Designing a minibinder against a DinB family protein

The site on this DinB family protein posed a mixed chemical problem. Phenylalanines and histidines lay among small polar groups and acidic and basic side chains, spread over helices, loops and a strand. A binder had to cover the nonpolar surface while leaving the polar groups either a partner or access to water.

The target sequence was: MNISRKNALKSIFGALITLPVFSKKQAEKDFLAFKKEFSEAWRSSLDYTLKLYNQMPEEKFDFRYTPESFSFRTQFVHCLTFNTAQICGRLNIPNPHDEKEKKNGFWKNLTKAELETEIKDFYAWVEKTLFETKPEKLMQLESFAGGKIPVWRLFYALENHIIHHRGQVVCYLRLNDITPIGYIGW

The starting design, a helical minibinder of 69 residues, was: MDVDDLSDEERIAVADRIAELAELISTGRDSSRATKRELGYLLAEGLDDFIVRSALRERGAFDLVFAFV

Computed backbone of the complex, before any changes:
């Protein structure tokens, strides 16, 4: 039905009016469930991230398992800074870290409590950014990891990146004789 | 090394070295353990530094580095 009718409408009315309207409405419907489900999973991700984060005593935040590994601190800072930059570059929006990062050593000098606040702020900012991103932008293809993906896929890729590093954090805890909390996956 | 003790020029040199090593590994020109270890060390020390990241972006290397973290 719709393909044949759309083609007929294009020939009669210079289809741009009809086609973009249908695409916007259908895209908004398709993304409504994604945004809702992402938001619920993202809040569980925050809960899991913070619970693991808080298990490490602050005096062990600079622990590395080899000289070339990230520290425990850097595992979280990296997730925040890379994921935020990846979103901002593809959405062409201001990076909320830009001004604070101009101070040398900003991330390294945060206390455990201050970095926890940055983690919470990052999670809130991502959720807000997804909800404010219009459907046509979410469908737009952007370069990522040597290919092109739709922008909505970028938010899924952010969670994968956090999962990757959060899995490493479990090992940091165990190497310090701390039994990690049970899996809180989504 | 502590990146906070480096000059701006030295931080830019760190970014240049990161981009070079990442390219060597990704193209298969040098995948030795020593090269991978040097890249890992430089990333662990420098990747959270504003000047290092800005220099990587200017060189078009920021996304390439993502594969090694």
């Amino acid at each position: 039905m719709n393909i044949s009718r759309k083609n007929a409408l294009k020939s009669i009315f210079g289809a741009l009016i009809t086609l973009p309207v249908f695409s916007k409405k259908q895209a908004e419907k398709d993304f409504l469930a994604f945004k809702k489900e992402f938001s619920e999973a993202w809040r569980s991700s925050l809960d899991y991230t913070l619970k693991l984060y808080n298990q490490m005593p602050e005096e062990k935040f600079d622990f590395r398992y080899t000289p070339e590994s990230f520290s425990f601190r850097t595992q979280f800072v990296h997730c925040l800074t890379f994921n935020t930059a990846q979103i901002c570059g593809r959405l062409n929006i201001p990076n909320p870290h830009d001004e604070k990062e101009k101070k040398n050593g900003f991330w390294k000098n945060l206390t455990k409590a201050e970095l926890e606040t940055e983690i919470k702020d990052f999670y809130a900012w991502v959720e807000k950014t997804l909800f404010e991103t219009k459907p046509e932008k979410l469908m737009q293809l952007e370069s990522f990891a040597g290919g092109k993906i739709p922008v909505w896929r970028l938010f899924y890729a952010l969670e994968n990146h956090i999962i990757h590093h959060r899995g490493q954090v479990v090992c940091y805890l165990r190497l310090n004789d701390i039994t990690p909390i049970g899996y809180i996956g989504w | 090394m502590d990146v906070d003790d480096l000059s701006d020029e030295e931080r830019i040199a760190v970014a240049d070295r990161i981009a070079e090593l990442a390219e060597l590994i990704s193209t298969g020109r040098d995948s030795s353990r020593a090269t991978k270890r040097e890249l890992g060390y430089l990333l662990a020390e420098g990747l959270d530094d504003f000047i290092v990241r800005s220099a990587l972006r200017e060189r078009g290397a920021f996304d390439l580095v993502f594969a090694f973290v």

All structures were computed, and each change in binding reflects how a structure prediction model rated the interface, with nothing measured. Each candidate was made from the working design, the best one up to that point, and compared with it.

The first candidate, Val65→Tyr, lowered predicted affinity. Val65, in the binder's fourth helix, had only grazed target Phe82, and with tyrosine there the binder could not be placed reliably. The large polar ring may have needed more room than was available, though there was no dependable structure to show it. Valine stayed.

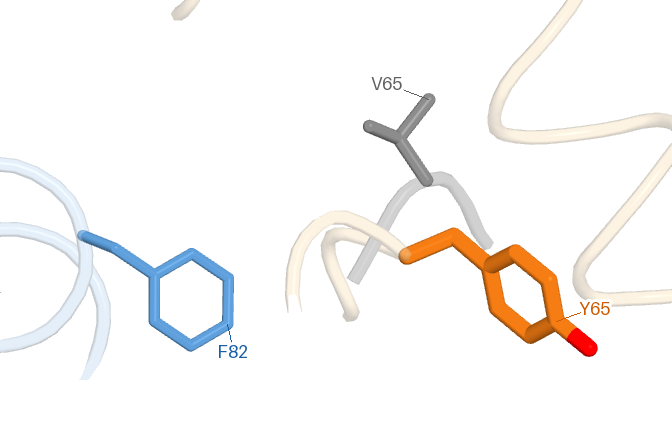
Binder Val65→Tyr is shown beside target Phe82, with the old side chain in gray, the new one in orange and the target in blue. Only one of the repeated predictions is pictured each time, with dashes for its possible hydrogen bonds; the text counts only contacts that most of the models share.

Predicted affinity fell with Ala44→Gly. The alanine methyl, on the binder's second helix, had rested against target Phe70, whereas the glycine variant gave no trustworthy bound arrangement. Glycine both removes that nonpolar contact and makes a helix more flexible, and either effect could explain the loss.

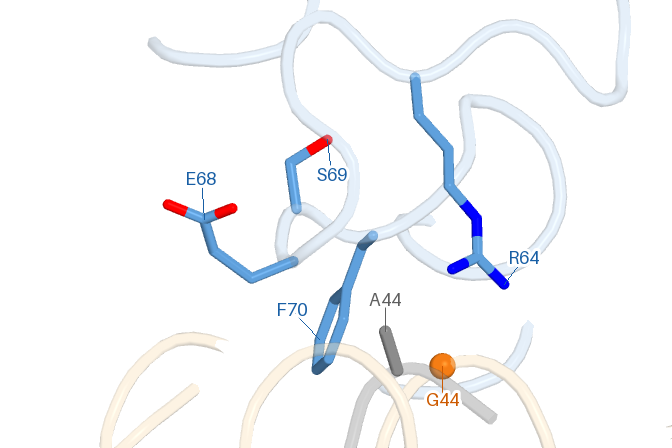
Binder Ala44→Gly is shown with target Arg64, Glu68, Ser69 and Phe70.

Val69→Phe left predicted affinity about the same. At the binder's C terminus, valine had lain against target Phe70 and His78 and made a backbone hydrogen bond to target His164. Phenylalanine kept these contacts and also reached target Phe82. The site evidently had room for a ring, but the added contact brought no clear benefit and the mutation was not kept.

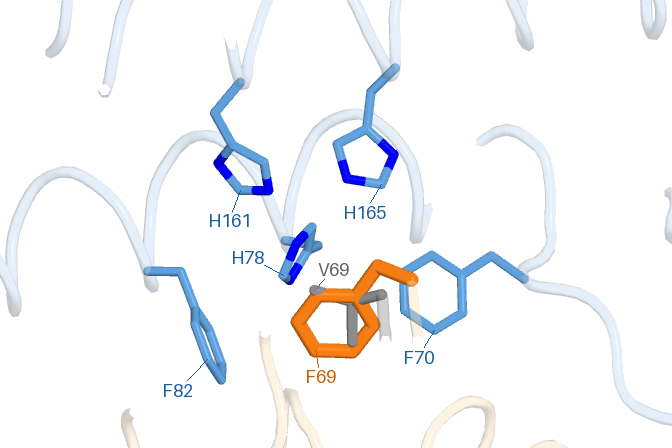
Binder Val69→Phe is shown among target Phe70, His78, Phe82, His161 and His165.

With Asp48→His, predicted affinity was essentially unchanged. In the loop after the binder's second helix, histidine sat against target Val77 as aspartate had, and elsewhere binder Phe62 gained a contact with target Gln86. Removing the negative charge beside a nonpolar valine was apparently not enough in itself, and the working design retained aspartate.

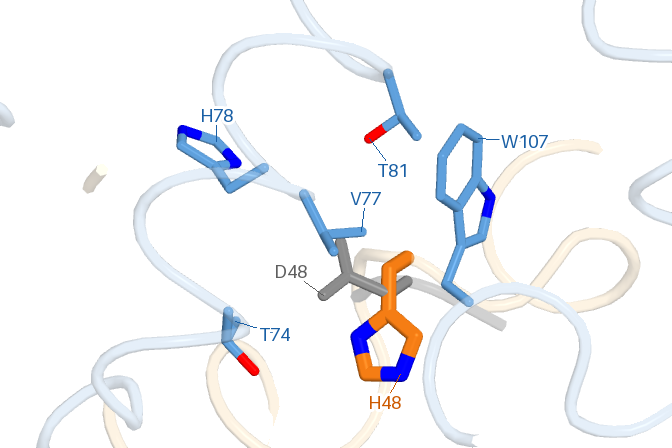
Binder Asp48→His is shown with target Thr74, Val77, His78, Thr81 and Trp107.

Val69→Tyr brought a fall in predicted affinity. Valine's contacts with target Phe70, His78 and His164 gave way to a complex too uncertain to interpret. Since phenylalanine had been tolerated here, the likely difficulty was the added hydroxyl, which may have lacked space or a hydrogen-bond partner at the far end of the ring.

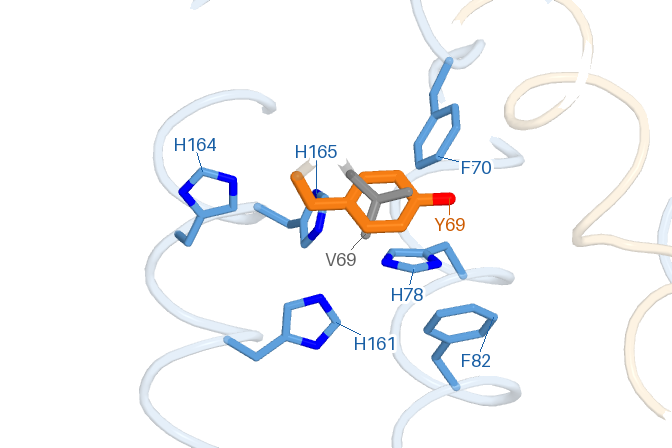
Binder Val69→Tyr is shown among target Phe70, His78, Phe82, His161, His164 and His165.

The candidate carrying Arg11→Asn lost predicted affinity. Arg11 had reached from the binder's first helix to form a hydrogen bond with Asn104 in a target loop. Asparagine is much shorter and uncharged, so it may have failed to span that gap, although the variant's position on the target was too doubtful to confirm this.

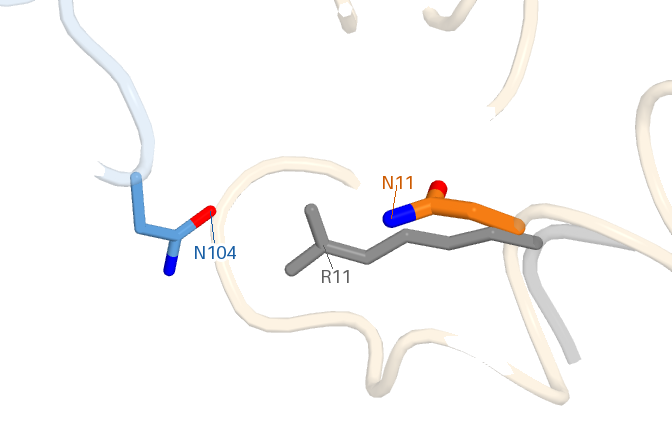
Binder Arg11→Asn is shown beside target Asn104.

For Arg11→Thr + Tyr41→Asn, predicted affinity dropped. The pair replaced both the arginine bonded to target Asn104 and the second-helix tyrosine that lay against target Glu68, and no reliable complex emerged. The result was consistent with a need for a long side chain at binder position 11, but the two effects could not be separated. The starting sequence remained the working design.

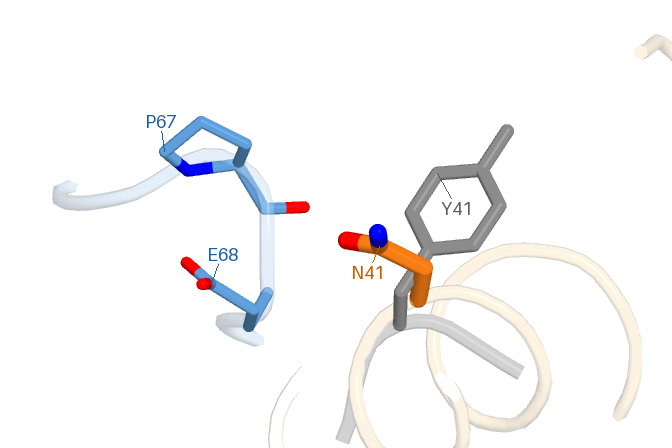
Binder Tyr41→Asn is shown with target Pro67 and Glu68.

Asp48→Thr raised predicted affinity sharply. Threonine kept aspartate's contact with target Val77 and added one with target Thr74, while binder Arg53 came to rest against target Thr81. Histidine had also removed the charge, without benefit, so shape seemed the better explanation: a compact, branched side chain with a methyl group probably fitted this face of the target helix more closely. This candidate became the working design.

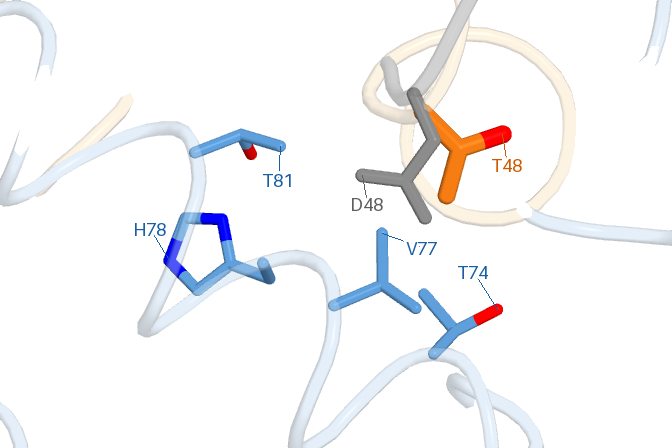
Binder Asp48→Thr is shown with target Thr74, Val77, His78 and Thr81.

Predicted affinity held roughly steady with Phe50→Asn. Phenylalanine, in the binder's third helix, had leaned on target Glu101. Asparagine preserved that contact and added a hydrogen bond to the glutamate's backbone, while binder Tyr41 picked up target Pro67. An aromatic ring therefore seemed dispensable here, perhaps because the polar contact made up for it. The mutation was not carried forward.

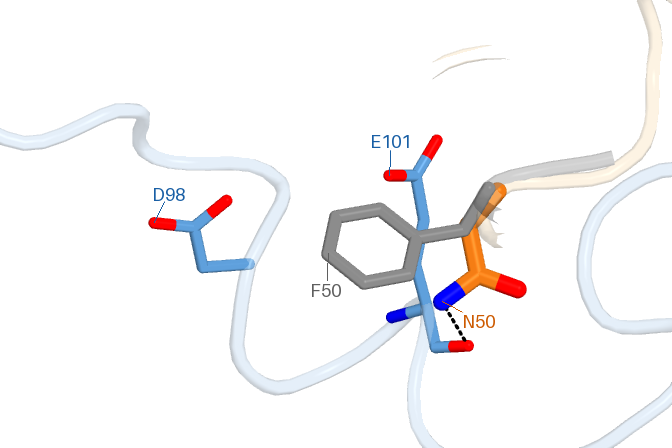
Binder Phe50→Asn is shown beside target Asp98 and Glu101.

Phe62→Trp reduced predicted affinity. From the binder's fourth helix, phenylalanine had covered target Phe82 and Ala85. Tryptophan held only Phe82, and the neighboring binder Asp63 lost its hydrogen bond to target Gln86. The larger ring system probably could not settle into the same space without disturbing its neighbor, and phenylalanine was retained.

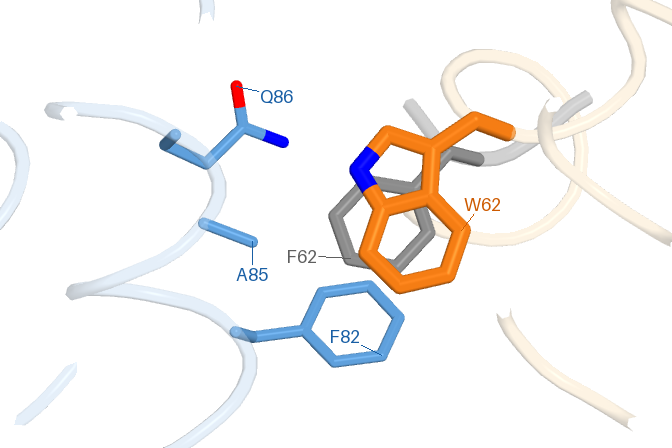
Binder Phe62→Trp is shown with target Phe82, Ala85 and Gln86.

When Val69→Ile was tried, predicted affinity fell. In the working design, valine by then touched target His165 as well as Phe70 and His78. Isoleucine exchanged His165 for target Phe82 and kept the rest, including the backbone hydrogen bond to target His164. Phenylalanine had made the same contacts without penalty on the starting design, so neither bulk nor the contacts fully explained the fall.

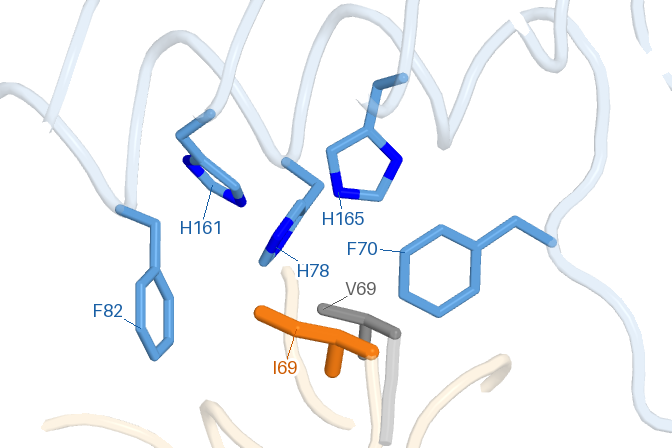
Binder Val69→Ile is shown among target Phe70, His78, Phe82, His161 and His165.

Predicted affinity rose with Arg57→Lys. This residue in the binder's third helix only brushed target Ala85, both before and after, and it kept its positive charge. The contacts offered no explanation for the gain. Lys57 joined Thr48 in the working design.

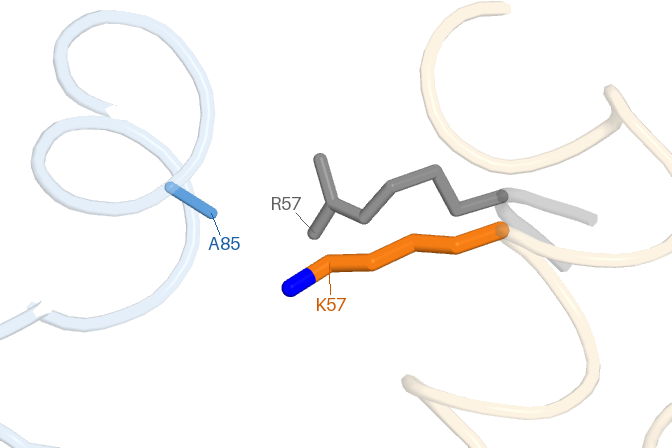
Binder Arg57→Lys is shown beside target Ala85.

Leu47→Pro sent predicted affinity down steeply. At the end of the binder's second helix, leucine had bridged target Phe70 and Phe82, and the proline variant had no credible placement. Proline lacks both leucine's reach and a backbone amide hydrogen, so it probably gave up the hydrophobic bridge and may also have distorted the turn leading to binder Thr48.

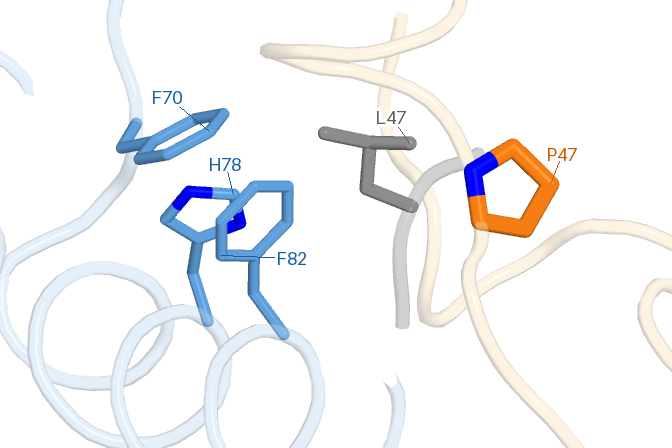
Binder Leu47→Pro is shown with target Phe70, His78 and Phe82.

Arg53→Lys + Asp63→Glu produced a large fall in predicted affinity. In the binder's third helix, lysine kept the salt bridge to target Glu101 but lost arginine's packing against target Thr81 and Phe82. In the fourth, glutamate kept the salt bridge to target Arg90 but merely touched target Gln86, where aspartate had made a hydrogen bond. Binder Leu47 also lost target Phe70 and Phe82, and binder Thr48 lost target Thr74. Neither mutation could be blamed alone, but together they suggested that side-chain length and shape mattered even when charge was conserved. Both were discarded.

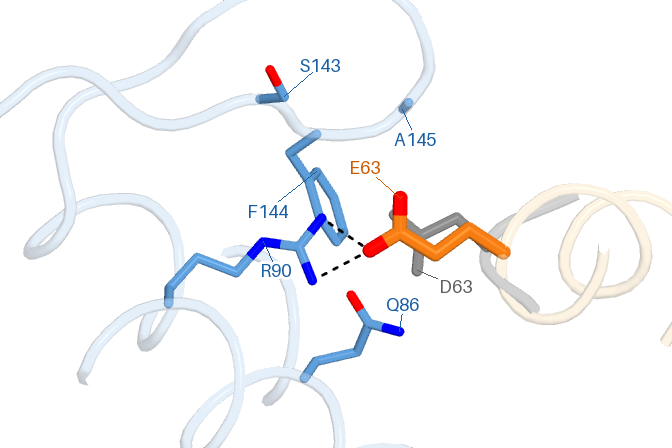
Binder Asp63→Glu is shown with target Gln86, Arg90, Ser143, Phe144 and Ala145.

With Phe50→Tyr + Val69→Thr, predicted affinity rose. Binder Tyr50 kept the contact with target Glu101 and extended to Lys102. Binder Thr69 stayed against target Phe70 and His78 and formed a hydrogen bond to His78, giving up valine's contact with His165 and the backbone bond to His164. Binder Leu47 also lost target Phe70. Threonine offers a hydroxyl on a valine-like shape, which plausibly suited the histidine, but the gain could have come from either mutation or both. The pair was kept.

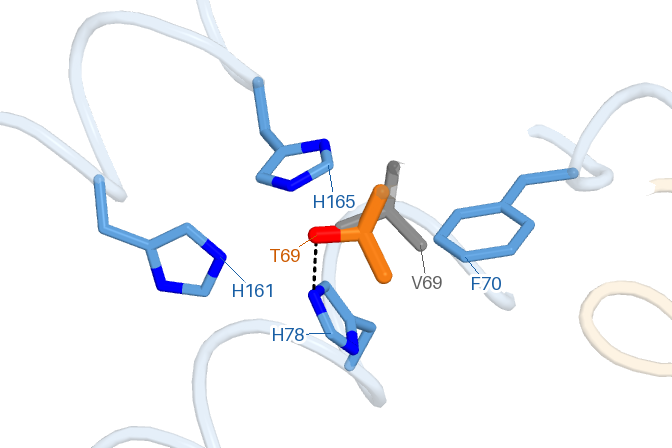
Binder Val69→Thr is shown among target Phe70, His78, His161 and His165.

That candidate was the best overall, carrying Asp48→Thr + Phe50→Tyr + Arg57→Lys + Val69→Thr. Its predicted affinity was far above that of the starting design, and its interface was modelled with confidence.

Its sequence was: MDVDDLSDEERIAVADRIAELAELISTGRDSSRATKRELGYLLAEGLTDYIVRSALKERGAFDLVFAFT

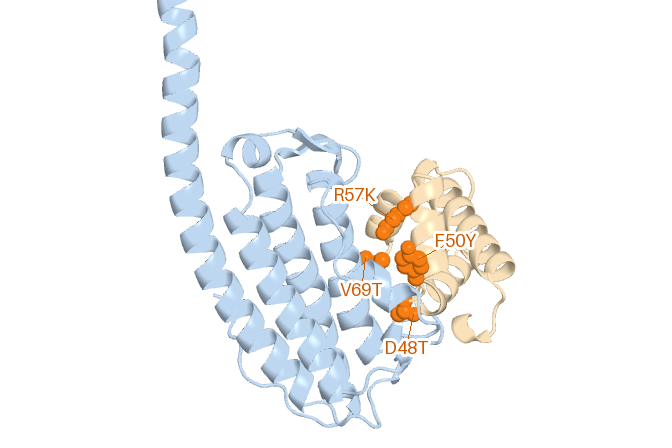
The whole final complex is shown with the target in pale blue, the binder in pale orange and the side chains that differ from the start as orange spheres.

Taken together, the predictions favored a closely fitted nonpolar center, with binder Ala44 on target Phe70 and binder Leu47, Phe62, Val65 and Phe66 around target Phe82. Phe66 also reached target Phe144 and His161, but was never varied. Around this center they favored arginine at binder position 11 for target Asn104, and the combination of binder Arg53 and Asp63, which paired with target Glu101 and Arg90 while also engaging Thr81, Phe82 and Gln86. Further salt bridges, all untested, joined binder Asp2 and Asp4 to target Lys108, binder Arg37 to target Glu68, and binder Glu45 to target Arg64.

The clearest predicted gain came from a small, branched threonine at binder position 48, facing target Thr74 and Val77. Lysine was preferred at 57 for no evident reason, and tyrosine at 50 with threonine at 69 was favored as a pair. The predictions argued against glycine at 44, proline at 47, tryptophan at 62, tyrosine at 65, tyrosine or isoleucine at 69, and a short side chain at 11. They also warned against treating like-charged residues as interchangeable at 53 and 63 together, where intact salt bridges did not make up for a poorer fit.